# Mutating a minibinder against a Kocuria SLH domain-containing protein

The target is an SLH domain-containing protein from Kocuria.

Target sequence: MAAPLFKDVPDRTLYKSEIEWANKAGLLDGWRDGSFRPLTNISRCAMAAVFYRLSGEPYYVAPSTPSFPDAPVTHQFYKEIEWVRERGLLNGYTDGTFRPENNITRDATAALFYRAAGSPAHAAPFTSPFEDIRTTQQFYKEICWMAEKKAASDGKEVTISTGWADGTFRARSFTSRDAMAAFLFRFDKVV

Starting binder sequence: SNDPSDPDSPAGIAARHQRYQEIFERQAALYRAAGAFASKIFADGGPNAPQERREPLLELLKRPNLSPEERRRLLEILQQNEQQQQ

In silico complex, binder last:
Amino acid sequence: MAAPLFKDVPDRTLYKSEIEWANKAGLLDGWRDGSFRPLTNISRCAMAAVFYRLSGEPYYVAPSTPSFPDAPVTHQFYKEIEWVRERGLLNGYTDGTFRPENNITRDATAALFYRAAGSPAHAAPFTSPFEDIRTTQQFYKEICWMAEKKAASDGKEVTISTGWADGTFRARSFTSRDAMAAFLFRFDKVV
Amino acid sequence: SNDPSDPDSPAGIAARHQRYQEIFERQAALYRAAGAFASKIFADGGPNAPQERREPLLELLKRPNLSPEERRRLLEILQQNEQQQQ
């Protein structure tokens, strides 16, 4: 059998092709030990870097004054954090913090992808498609958008996230690196 | 070759980057149009959550009547379930 690209992503790994695509596209790197760590949760600052990379890393000079007290100019991803803020993709919390080291939750992930699609016009359904999501819940519209079938560029239908087989979306759970690779792959087909 | 219809060619890659840049600039325009209200309209989370780093797992560990072995197994099951997303 051929050796896998990542030692922890053998042929039967869920989302193996999406993981390899995300790595080839320069979006998600592995570790020096040869691992991808598919089940590790991804941080908010890593997602800032992902979307900056997705845009082709355009020339950008970050401001000299930080927008967030917890993301100072010395932060490894300071430039990417300021860039995504200026794009309205990741905008910080209502208390003024960015929380760069926090893992991104699935509902915040839905909001990020919805914004990255340009906040398209979308009428949220009157009845929730998920057993654990109320229609009044934060990010309900974005969650529903992420779960709706979309036309891909090849004419096929794509859903960015379908949730779990038990009918749940699990809004407050963290998003893992393998799930993020799958979401990015599906998102790339619809934009 | 450098065929823009080939998504892996240099021209195809550049075309993809340009599409994302155009979409993200439209989102930036919405964000700027919100002005003083942008931090509320486009917030990444509600006002309550400096502690969202706490896993739902920790709430389950607060159940009375868990033996040490049950706690360990519940942690393993919940960690696997949290990692298997679709």

Every structure and binding effect described here is a computed prediction, not a measurement.

1. Q85N shortens a glutamine in the binder's third helix that has no steady contact with the target. This variant will presumably bind on par with the starting design. The asparagine finds no partner either, which probably explains why the swap matters so little. The starting design remains the running best.

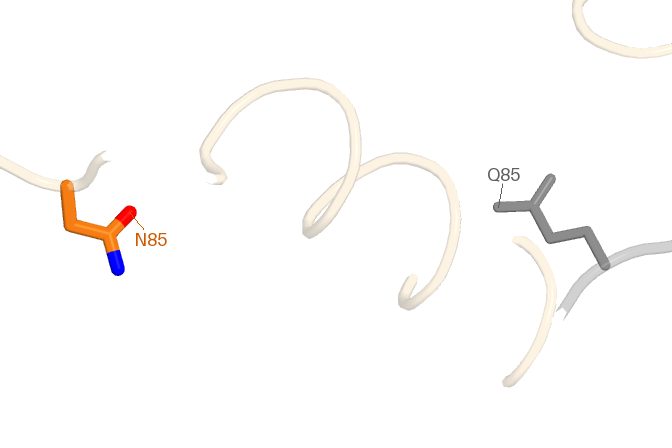
Q85N with the old binder laid onto the new pose, the old side chain in gray and the new in orange; target residues, blue in close-ups, are too distant to be drawn here. These views use one predicted model apiece and draw its polar contacts as dashes; the text follows the consensus of the predictions, so the two can differ.

2. D44S and Q83L come together. Binder Q83, in helix 3, has no lasting contact, but binder D44, in a loop, forms salt bridges with target R44 and R115, rests against L90 and hydrogen-bonds to the backbone of N91 and G92. Once both mutations are introduced, the design is predicted to become a weaker binder. S44 keeps none of these contacts, and L83 only grazes target T94. The pose shifts, and binder Q27 and A28 lose their hydrogen bonds to target G88 and R87. Removing a negative charge held by arginines is the likely cause, although the pair does not isolate it. Neither mutation is kept.

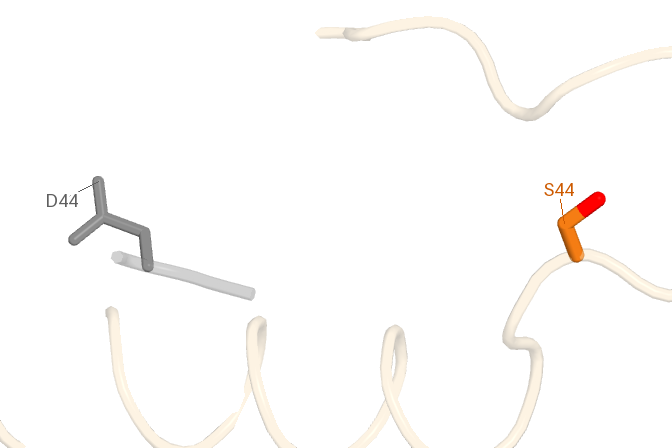
D44S with the old binder laid onto the new pose and no target residue near enough to draw.

3. E76D and Q80E alter two helix 3 residues that lack steady target contacts. If you make both in this binder, predicted binding goes up. D76 still has no partner, but E80 now lies against target K141, and binder R73 gains a hydrogen bond to the backbone of target G118. An added negative charge near a lysine may help draw this helix toward the target, though neither mutation can be credited alone. This variant becomes the running best.

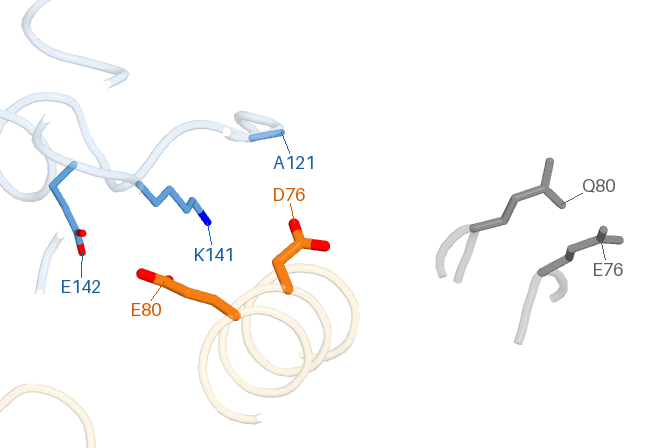
Q80E and E76D near target A121, K141 and E142, with the old binder laid onto the new pose.

4. Q27F replaces a helix 1 glutamine that touches target G88, L89 and R115 and hydrogen-bonds to S119 and the G88 backbone. Taken on its own, Q27F appears to favor binding in the prediction. The phenylalanine gives up the hydrogen bonds and settles against target G118 and S119. Contacts with target R87 also rearrange: binder E25 forms a salt bridge with it and Y31 leans on it, while A28 lets go. A flat ring can lie close to small residues such as glycine and serine, and that fit, together with the new salt bridge, may outweigh the lost bonds. Q27F is carried forward.

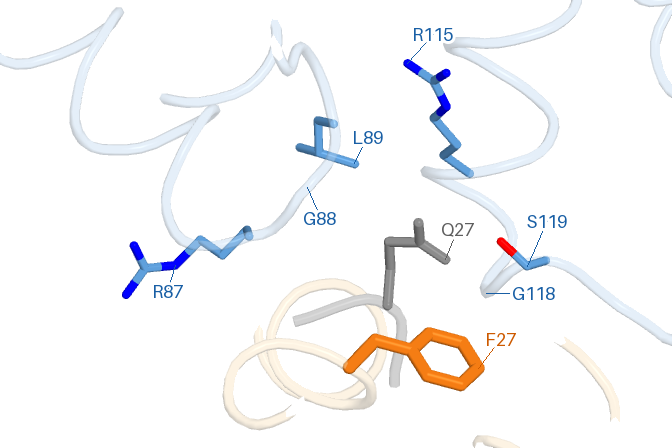
Q27F among target R87, G88, L89, R115, G118 and S119.

5. P56L in helix 2 and I77L in helix 3 change binder residues with no stable hold on the target. If the binder takes on both, its modelled engagement with the target will likely be enhanced. Neither leucine makes a steady contact, and the gains appear in the binder's loop: S39 meets target G92, and the backbones of G45 and P47 hydrogen-bond to target T94, although D44 loses touch with target Y93. Leucine generally suits a helix better than proline, so a subtle change in the binder's fold could reposition the loop, but the contacts do not establish this. Both mutations join the running best.

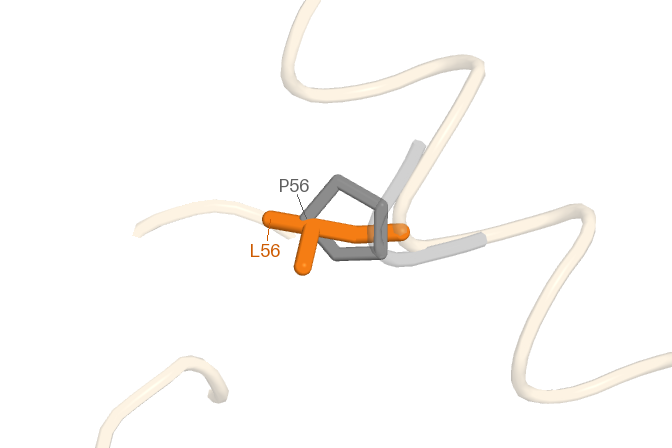
P56L, with no target residue close enough to be shown.

6. Y31R and G45F replace a helix 1 tyrosine that rests on target R87 and G88 and a loop glycine whose backbone bonds to that of target T94. After these mutations, the predicted affinity is lower. R31 touches target E86 and hydrogen-bonds to the backbone of target R85, but sits near that arginine's positive charge. F45 reaches target Y93, Q138, F139 and R172, while its bond to T94 disappears and binder S39 leaves target G92. Charge repulsion, a loop distorted by the bulky ring, or both may cost more than the new packing provides. The pair is dropped.

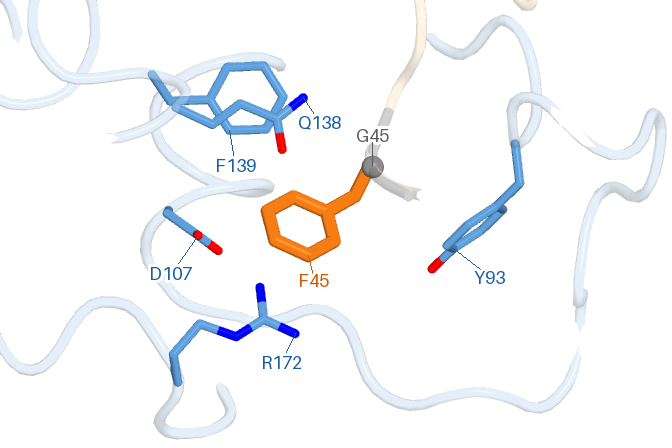
G45F with target Y93, D107, Q138, F139 and R172.

7. D44S now comes alone, removing the loop aspartate that pairs with target R44 and R115 and bonds to the backbone of N91 and G92. This variant will presumably show far weaker binding than the running best, according to the prediction. The serine merely brushes target Q138 and F139, and binder A43 loses its backbone hydrogen bond to target R115. This time the effect belongs to a single mutation. Serine is probably too short to span this site, and it offers the arginines no countercharge. D44 stays.

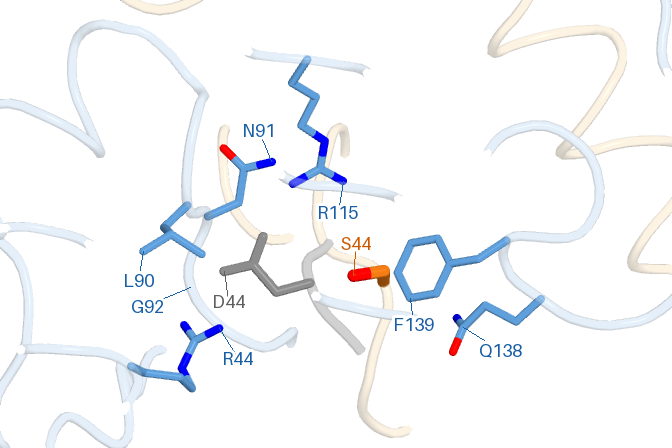
D44S with target R44, L90, N91, G92, R115, Q138 and F139.

8. R16H and F42P are made together. Binder R16, in helix 1, only skims target D188, whereas F42, in the loop, lies against target N91 and uses its backbone to hydrogen-bond with N91 and R115. Once they are introduced, the design is expected to become a much weaker binder. It cannot be placed on the target with confidence, so its new contacts are unknown. Proline lacks a backbone NH and restricts the chain's shape, which makes a disrupted loop plausible, but R16H may contribute. The running best is unchanged.

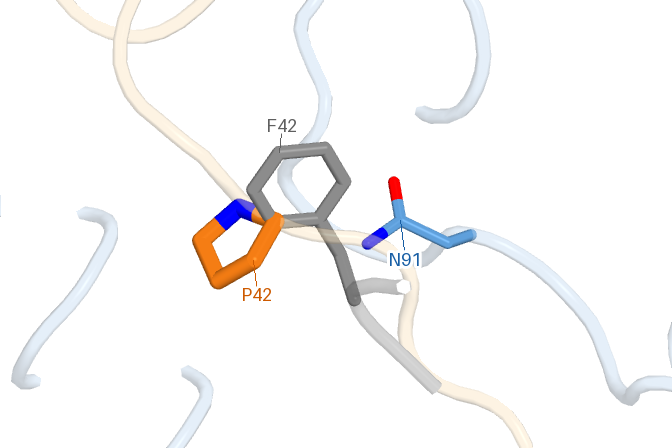
F42P beside target N91.

9. F24L and G45M alter helix 1 and the loop. Binder F24 nestles among target F51, S55, W83, R87, L89 and A116, and G45 bonds to the backbone of target T94. If you make both mutations, computed binding goes down sharply. No reliable pose emerges, so any explanation is tentative. Leucine may underfill the largely hydrophobic pocket that holds the ring, and the loop may need glycine's flexibility, as both variants with a side chain at position 45 fare worse. Neither mutation is retained.

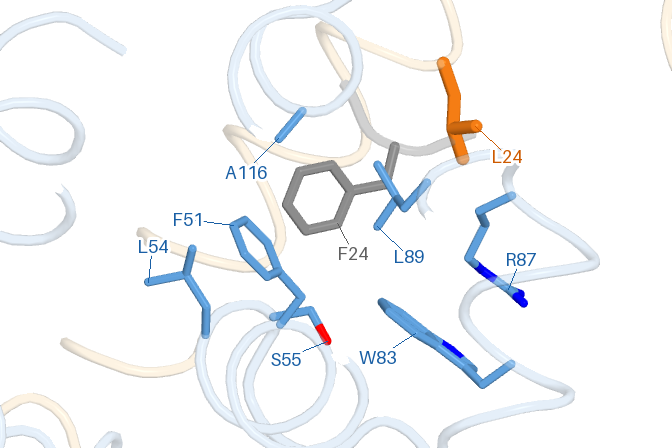
F24L laid onto the earlier design's pose, among target F51, L54, S55, W83, R87, L89 and A116.

10. F42S and A43D change neighboring loop residues whose backbones hydrogen-bond to target R115, with F42 also bonding to and resting on target N91. Taken together, they appear to strongly disfavor binding in the model. Both new residues still bond to R115, S42 keeps its backbone bond to N91, and D43 adds a bond to target Q138. However, the ring's packing is gone, as are the links from binder G45, F27 and D76 to target T94, S119 and K141, respectively. Some new packing forms around target R87 and N91, so the contacts give no simple explanation; the polar side chains may seat the loop less well. The variant is set aside.

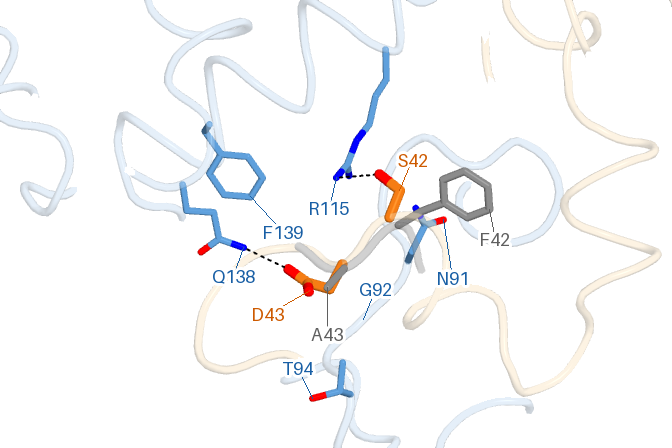
A43D and F42S with target N91, G92, T94, R115, Q138 and F139.

11. R72M replaces a helix 3 arginine that hydrogen-bonds to the backbone of target S119 and touches A121. If the binder takes on R72M, its predicted engagement will likely be preserved. The methionine has no steady partner, and binder D76 loses its salt bridge to target K141, while binder E80 and R26 pick up contacts with target K141 and G118, respectively. The arginine's interactions seem either minor or easily offset. With no clear gain, R72 is retained.

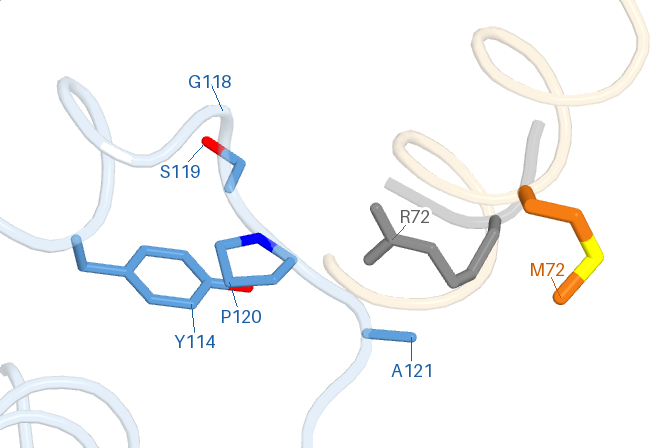
R72M near target Y114, G118, S119, P120 and A121.

12. Y31S and R72V remove the binder's tyrosine ring from target R87 and G88 and its arginine from target S119 and A121. After both mutations, the computed affinity is about the same. S31 hydrogen-bonds to the backbone of target G88, V72 makes no lasting contact, and binder A28 and R26 move against target R87 and G118. These small gains may make up for the losses. The result also suggests that losing the tyrosine is not enough to explain variant 6. The running best stands.

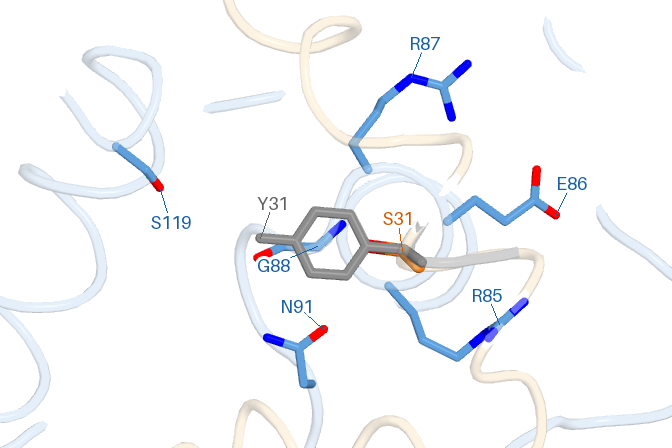
Y31S with target R85, E86, R87, G88, N91 and S119.

13. K40R changes a loop lysine that has only a glancing contact with target T94. This variant is predicted to bind about as well as the running best. The arginine likewise just grazes T94, while binder E80 gains a contact with target K141 and F27 loses one with target S119. Exchanging one positive side chain for another at the fringe of the interface probably changes little. The mutation is not adopted.

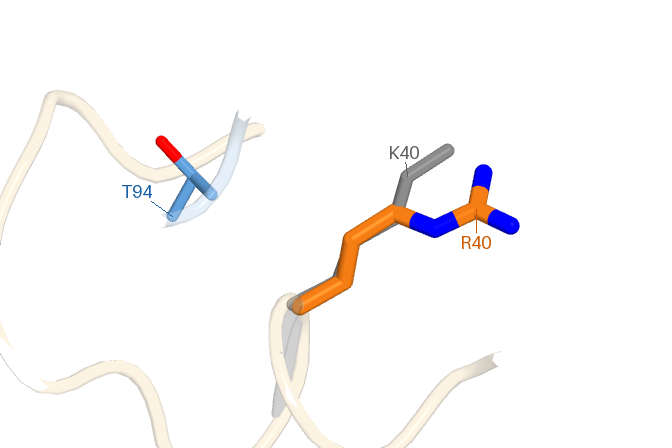
K40R beside target T94.

14. Y20N and A38N introduce two asparagines. Binder Y20, in helix 1, sits against target L54, F187 and V191 and hydrogen-bonds to D188, while A38, in the loop, hardly reaches target N91. Once both are in place, the design is predicted to bind far more weakly. Its position on the target is too uncertain to assign contacts. A small polar amide is unlikely to cover the hydrophobic patch as tyrosine does, though an effect of A38N cannot be excluded. Both are discarded.

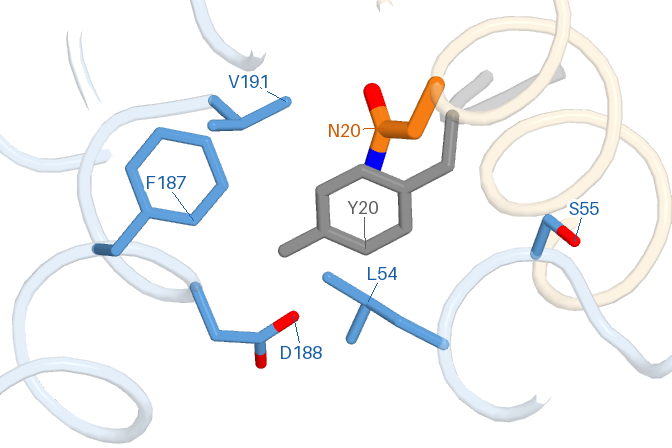
Y20N laid onto the earlier design's pose, with target L54, S55, F187, D188 and V191.

15. I23M replaces a helix 1 isoleucine that rests on target A117. If you make I23M in this binder, modelled binding goes down. The methionine touches target A116 and V191 as well as A117, and binder F24 and F27 gain packing too. Meanwhile, binder R19 loses its hydrogen bond to the backbone of target V191, and E25 loses its salt bridge with target R87. The longer, more flexible side chain may nudge the helix, trading useful polar interactions for less valuable packing. I23 is kept.

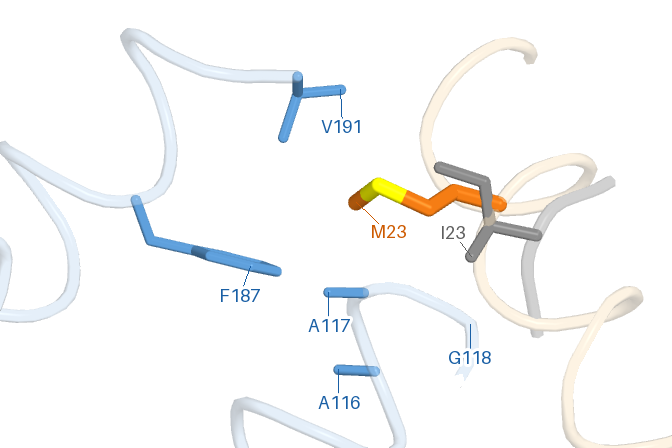
I23M with target A116, A117, G118, F187 and V191.

The best design overall is variant 5, which carries Q27F, P56L, E76D, I77L and Q80E. It is predicted to bind far better than the starting design, and its interface is modelled with confidence.

Final binder sequence: SNDPSDPDSPAGIAARHQRYQEIFERFAALYRAAGAFASKIFADGGPNAPQERRELLLELLKRPNLSPEERRRLLDLLQENEQQQQ

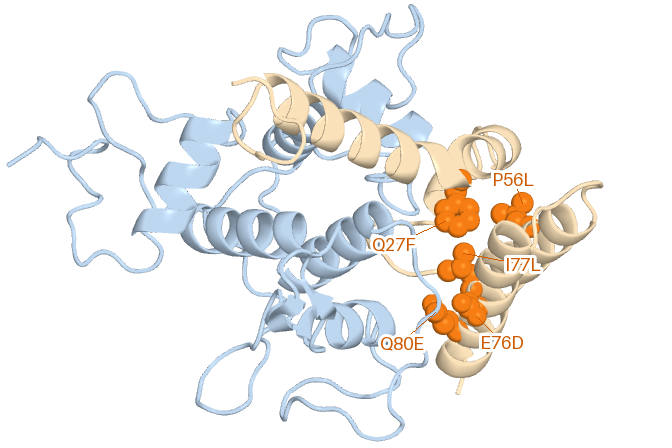
The whole final complex, with the target in pale blue, the binder in pale orange and the side chains that differ from the start as orange spheres.

Against this target, the predictions favor a binder with an aromatic face on helix 1 and an acidic anchor in the loop. The clearest requirement is aspartate at binder position 44, pairing with target R44 and R115 and bonding to the N91 and G92 backbone. On the helix, phenylalanine is favored over glutamine at 27, beside target S119, and isoleucine over methionine at 23, against target A117. Paired mutations suggest, less directly, keeping binder F24 in the pocket lined by target F51, W83 and L89, and binder Y20 on the patch around target L54 and F187. They similarly support retaining F42, A43 and G45 in the binder's loop, whose backbone bonds to target N91, R115 and T94.

The predictions also favor the binder's acidic pair D76 and E80, which both form salt bridges with target K141 in the final design, and the pair L56 and L77, which seems to act indirectly. Binder positions 40 and 72 tolerate the substitutions tried, and 31 appears to accept serine. The changes to avoid are removing the charge at 44 and, more tentatively, shrinking the aromatic residues at 20 and 24, putting proline or polar groups at 42 or a charge at 43, adding bulk at 45, and placing a positive charge beside target R85. Extra packing is not necessarily favored when it displaces existing hydrogen bonds and salt bridges.